The target was DNA-directed RNA polymerase III subunit RPC9 from Stentor coeruleus.

Target sequence: MNIVNIEALGNYEVFQALRCNRKYRKEKGLKTPILEREVREYLKTTNCPEQKRHKIEALMKKMKEFGLYKQEVLQIINLVPQTHAELYLIIANIEERFQDSQVLEILDSIKTYL

Starting minibinder: SSDDEERVKALGLSDEEVEELLAFFSEVTGIDPEDLRKEGYTKYDILLHAAAVYNAAVERARNQ

None of these binders was made or assayed; all structures and binding effects are computed predictions.

## Variant 1

The starting design, our first template, received L13N, G40Y and A52M. Predicted outcome: a large loss of affinity. Binder Ala52, on helix 4, had rested against target Val39, while the two loop positions had little contact. Methionine may have crowded that spot, but the variant could not be placed reliably on the target, and no swap was tested alone.

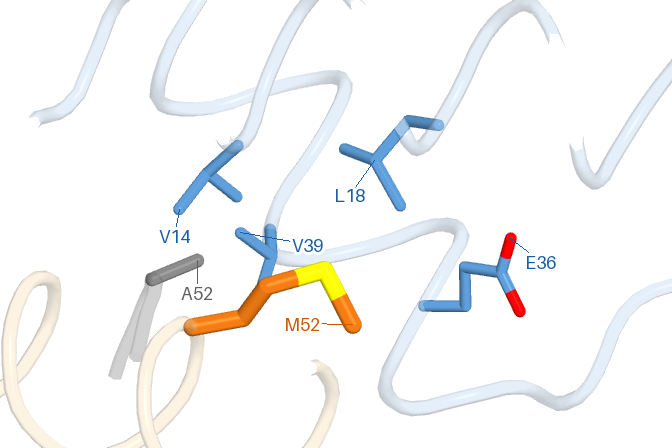
A52M near target Val14, Leu18, Glu36 and Val39, with the old side chain gray, the new one orange and target residues blue. Only one of the repeated predictions is pictured each time, with dashes for its possible hydrogen bonds; the discussion ignores those that don't recur across predictions.

## Variant 2

With D45E, predicted binding weakened. On helix 4, binder Asp45 had hydrogen-bonded to target Asn21, formed a salt bridge with Arg25 and touched Pro33. Glutamate kept the charge, yet left the binding geometry uncertain. Its extra methylene probably pushed the carboxylate out of register with its partners.

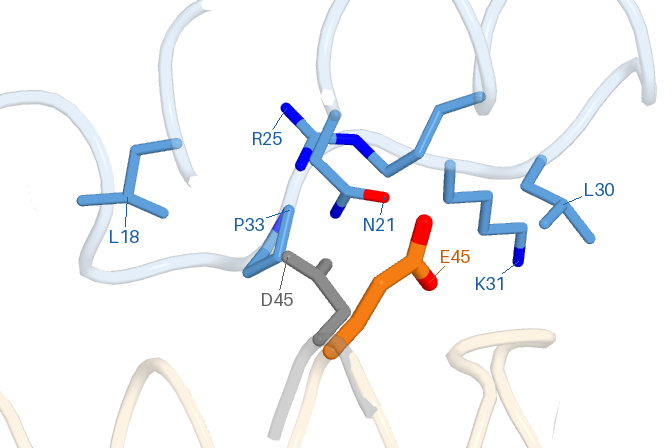
D45E overlaid on the template's pose, near target Asn21, Arg25 and Pro33.

## Variant 3

With A23V, E27L and A51V, the binder was expected to bind less tightly. The two helix 2 positions had only grazed target Met1, whereas binder Ala51, on helix 4, had lain against target Leu9. Branched valine may have been too bulky there, although no dependable model emerged to show it.

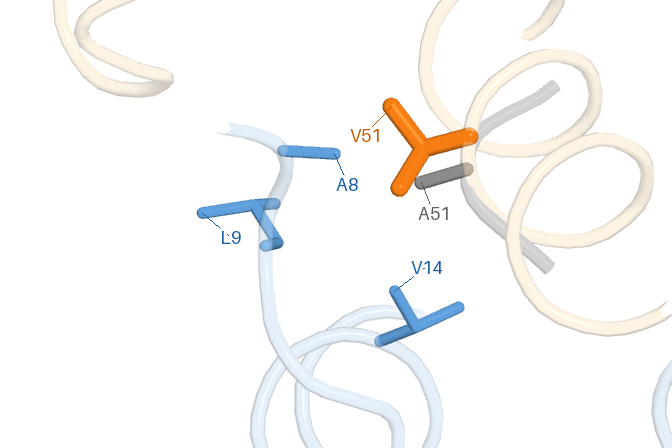
A51V beside target Ala8, Leu9 and Val14.

## Variant 4

With A23T, D45E and L48M installed, the design was predicted to be an inferior binder. Binder Leu48, on helix 4, had contacted target Ala17 and Leu18; the new contacts were unresolved. Because D45E had been unfavorable alone, this variant said little about methionine at 48 or threonine at the peripheral position 23.

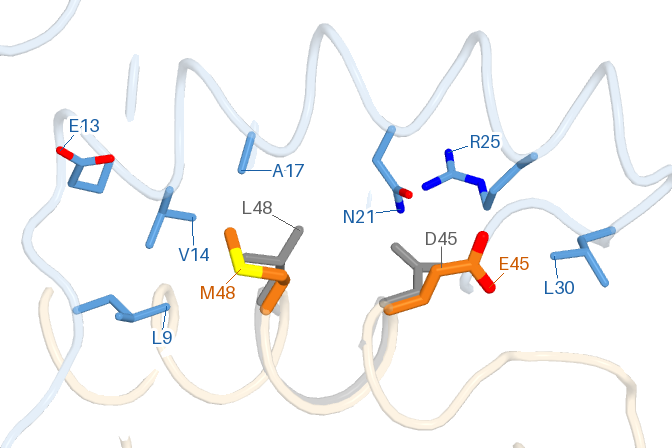
L48M and D45E overlaid on the template's pose, near target Val14, Ala17, Asn21 and Arg25.

## Variant 5

Swapped into the template, E17V, E20L and L48D severely impaired predicted binding. On helix 2, binder Glu17 and Glu20 had touched target Glu7 and Ile6, respectively. The variant gave no trustworthy complex. Burying a carboxylate against nonpolar target Ala17 and Leu18 should be costly, making L48D a likely but unproven cause.

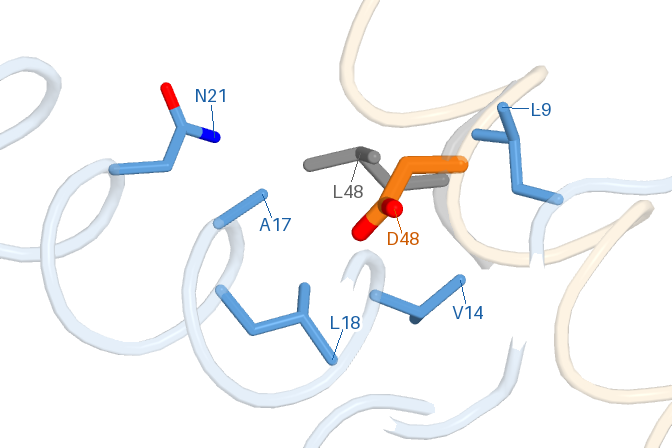
L48D overlaid on the template's pose, near target Val14, Ala17 and Leu18.

## Variant 6

Helix 4 next received A52L, A57I and E59M. Predicted outcome: a steep drop in affinity. Binder Glu59 had hydrogen-bonded to target Tyr42 and touched Leu79, while binder Ala57 had brushed target Ile3. As in variant 1, position 52 grew and the binding mode became uncertain, suggesting limited room beside target Val39 without isolating that effect.

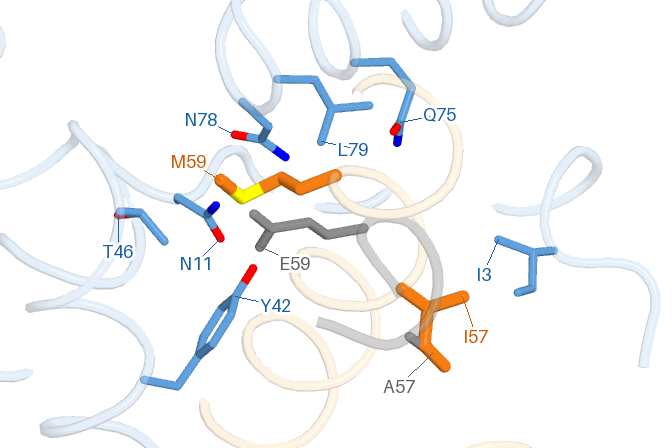
E59M and A57I overlaid on the template's pose, near target Ile3, Tyr42 and Leu79.

## Variant 7

With F24A, predicted binding improved greatly, and this variant became the template. Binder Phe24, on helix 2, had leaned on target Met1; alanine made no lasting contact. Binder Tyr54 also lost its hydrogen bond to the backbone of target Ile6, and binder Glu59 its packing against target Tyr42. These losses did not explain the gain. Perhaps the ring had hindered the fit against the target's N-terminus.

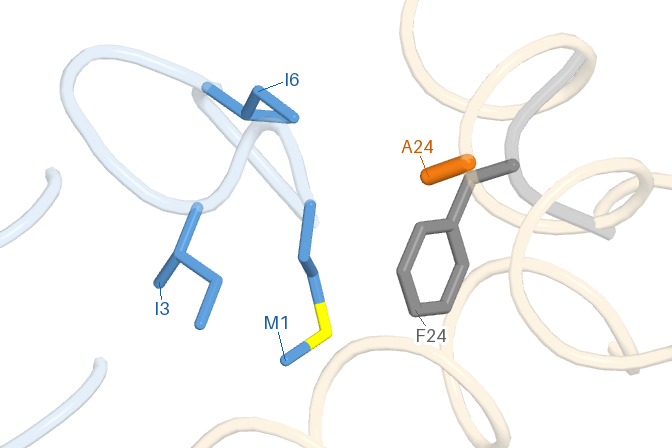
F24A beside target Met1, Ile3 and Ile6.

## Variant 8

With E17L, Y44H and D45T, the binder was expected to bind far less tightly. Binder Glu17 had touched target Glu7, and binder Tyr44, on helix 4, had met target Asn21. The new contacts could not be established. Neutral threonine could not preserve the salt bridge to target Arg25, which plausibly contributed.

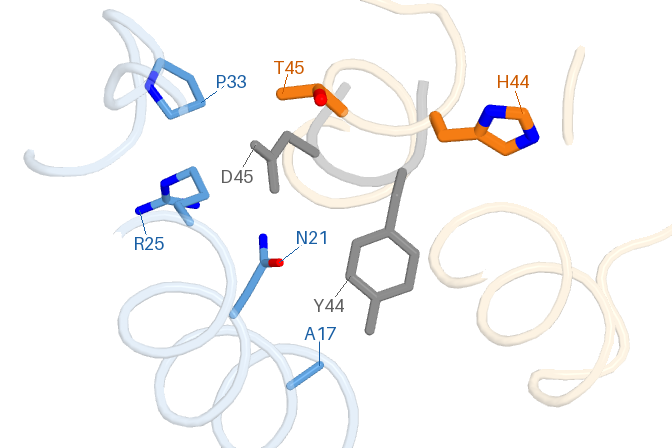
D45T and Y44H overlaid on the template's pose, near target Asn21 and Arg25.

## Variant 9

With K9A, H49I and A51S installed, the design was predicted to be a superior binder, and all three swaps were carried forward. On helix 4, binder Ile49 kept histidine's packing against target Leu35, Glu36 and Val39, but gave up the Pro33 contact and a hydrogen bond to Glu36. Binder Ser51 still touched target Leu9 and added a hydrogen bond to its backbone. Binder position 9, on helix 1, had no stable contact either way.

Elsewhere, binder Leu36 and Tyr41 gained contacts with target Leu35, while helix 1 let go of target Tyr24. An aliphatic group on a largely nonpolar patch and a small hydroxyl beside exposed backbone could both have helped.

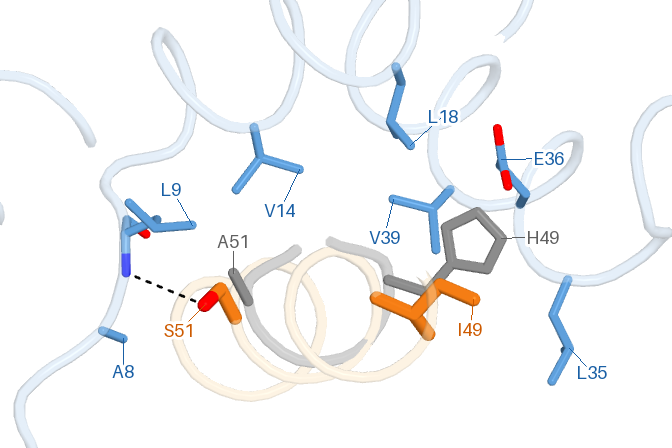
H49I and A51S near target Leu9, Leu35, Glu36 and Val39.

## Variant 10

Introduced into the new template, R7V, L36I and A61E sharply reduced predicted binding. Binder Arg7 (helix 1) had hydrogen-bonded to target Asn21, which valine's side chain could not do. Binder Leu36 (helix 3) and Ala61 (helix 4) had met target Leu35 and Ile3, so one nonpolar contact was reshaped and another given a charge. With three swaps and no reliable structure, the cause stayed open.

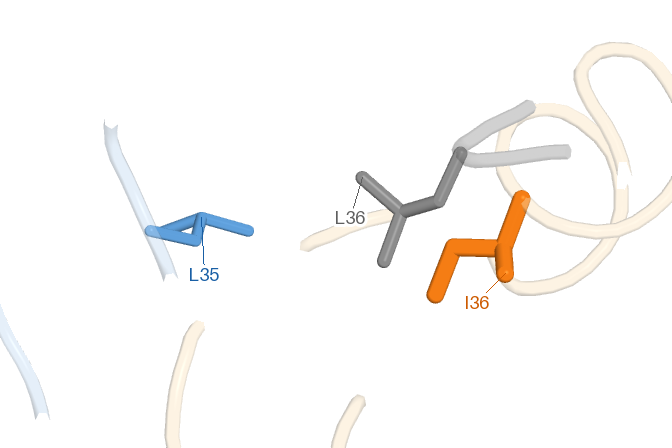
L36I overlaid on the template's pose, beside target Leu35.

## Variant 11

The next swaps were L21W, L36W and R62M. Predicted outcome: loss of affinity. On helix 2, binder Trp21 extended leucine's contacts with target Ile6 and Ala8 to Ile3 and Glu7, but binder Trp36 lost target Leu35. Near the end of helix 4, binder Met62 lay against target Leu79, Leu89 and Ile90 without arginine's hydrogen bond to the Leu89 backbone. The added packing apparently did not repay the losses.

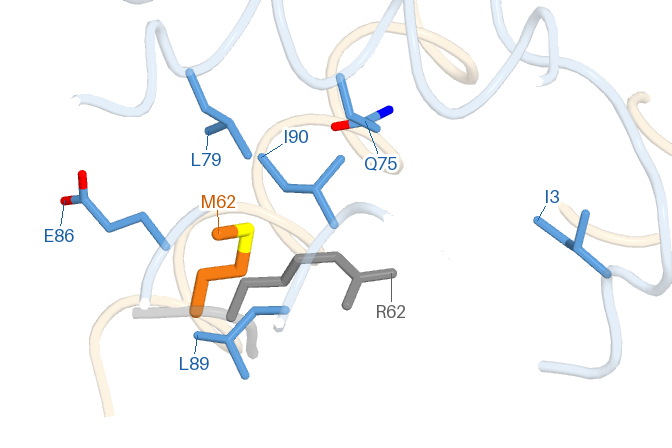
R62M near target Leu79, Leu89 and Ile90.

## Variant 12

With S26K, T42S and E59A, modelled binding improved, giving a new template. Binder positions 26 (helix 2) and 42 (a loop) had no persistent target contact before or after. Binder Ala59 lost glutamate's hydrogen bond to target Tyr42 and only skimmed Leu79. Meanwhile, binder Tyr54 gained packing and a backbone hydrogen bond with target Ile3, and binder Glu27 reached target Met1. Better seating against the N-terminus may have been responsible, though no single swap could be credited.

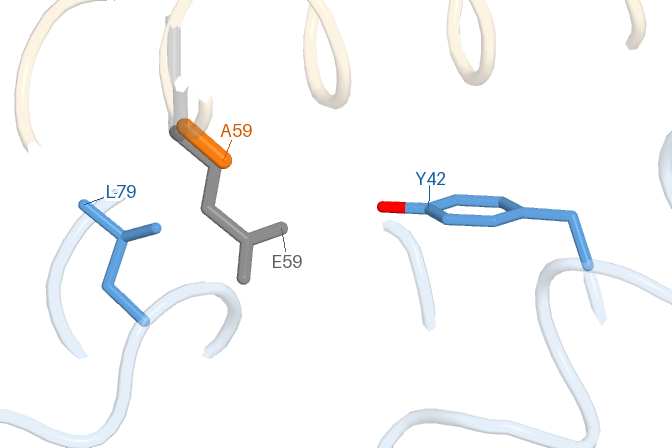
E59A beside target Tyr42 and Leu79.

## Variant 13

With L21M, I31Y and S51Q, much weaker binding was expected. Binder Met21 kept target Ile6 but lost Ala8, while binder Tyr31, in a loop, met target Leu35 more fully. Binder Gln51 hydrogen-bonded to the backbone of target Ala8 and Leu9 and reached Glu7 and Val14. However, binder Glu17 and Glu27 lost their contacts. The longer glutamine may have wedged helix 2 away, although the other swaps could have contributed.

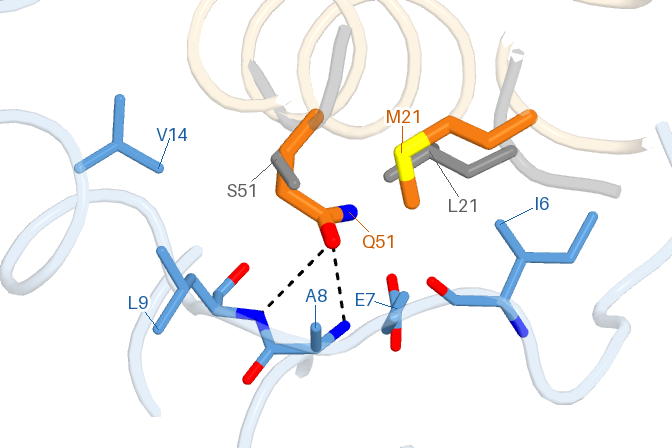
S51Q and L21M near target Ile6, Glu7, Ala8, Leu9 and Val14.

## Variant 14

With Y44K, N55R and R62K installed, the design was predicted to be a far poorer binder. Binder Tyr44 had scarcely reached target Ala17. By contrast, binder Asn55, on helix 4, had hydrogen-bonded to target Asn11 and the Leu9 backbone, and binder Arg62 to target Gln75 and the Leu89 backbone. No convincing complex emerged; the replacements probably lacked the geometry for those paired bonds.

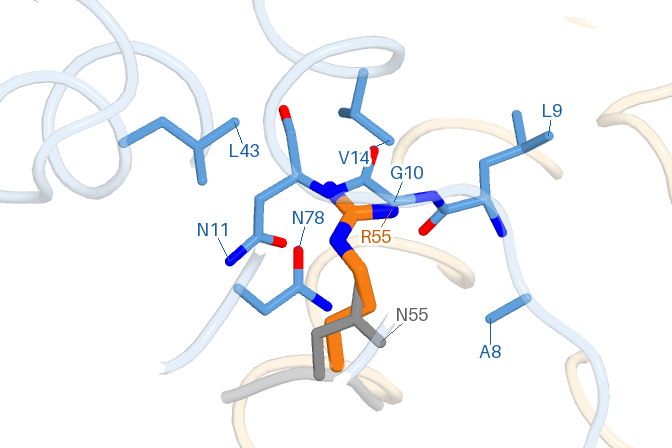
N55R overlaid on the template's pose, near target Leu9, Gly10 and Asn11.

## Variant 15

Made in the template, the reversion S51A impaired predicted binding. Alanine still touched target Leu9 but lost the hydrogen bond to its backbone. Binder Leu21 also released target Ile6 and Ala8, and binder Tyr54 lost its bond to Ile6. This lone swap isolated the value of serine's hydroxyl, which seemed to steady the neighboring contacts too.

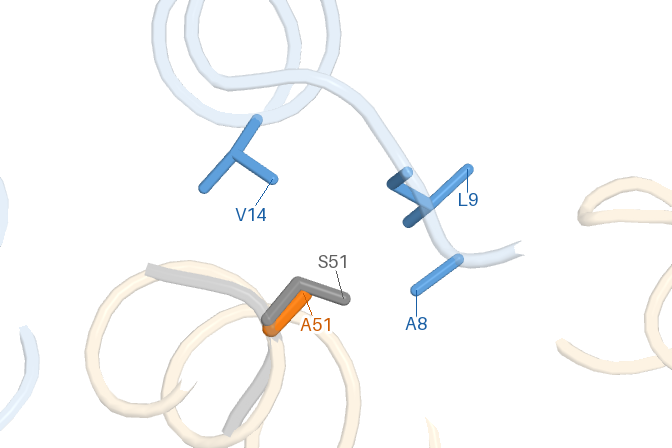
S51A beside target Ala8, Leu9 and Val14.

## Variant 16

Helix 4 received R60E. Predicted outcome: essentially no change in affinity. Neither side chain engaged the target steadily, which probably explained why reversing the charge mattered so little. The template kept Arg60.

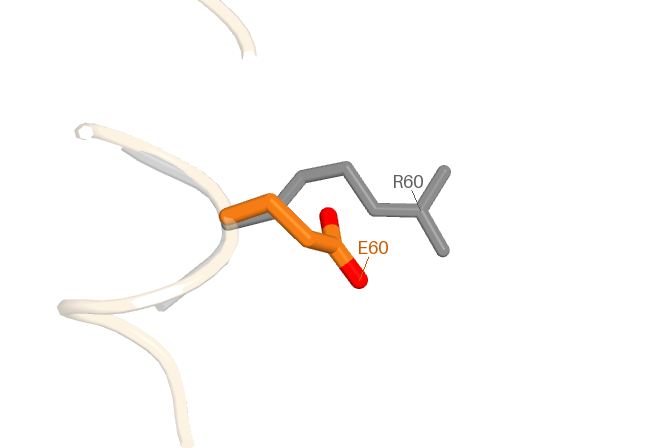
R60E, with no target residue close enough to be drawn.

## What the predictions favored

Variant 12 was the best design, predicted to bind far better than the start through a confidently modelled interface. It carried K9A, F24A, S26K, T42S, H49I, A51S and E59A.

Final sequence: SSDDEERVAALGLSDEEVEELLAAFKEVTGIDPEDLRKEGYSKYDILLIASAVYNAAVARARNQ

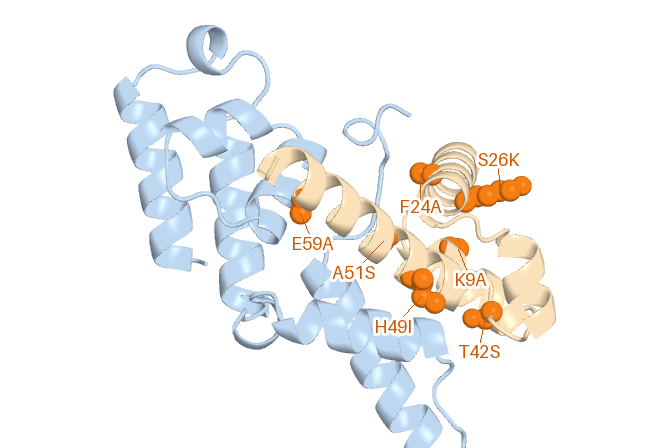
The final complex, with the target pale blue, the binder pale orange and side chains that differ from the start as orange spheres.

Binder helix 4 carried most of the interface. The predictions favored hydrogen bonds from binder Ser51, Tyr54 and Asn55 to the target's N-terminal backbone. They also favored a short carboxylate at binder position 45, facing target Asn21 and Arg25, and arginine at 62, reaching target Gln75 and Leu89.

Aliphatic side chains suited the nonpolar patches: binder Leu48 against target Val14, Ala17 and Leu18, binder Ile49 and Leu36 around target Leu35, and binder Leu21 against target Ile6 and Ala8.

Single swaps argued against phenylalanine at binder position 24, glutamate at 45 and alanine at 51. Combined swaps suggested, less firmly, avoiding bulk at 51 and 52, charge at 48, and replacement of the hydrogen-bonding side chains at 55 and 62.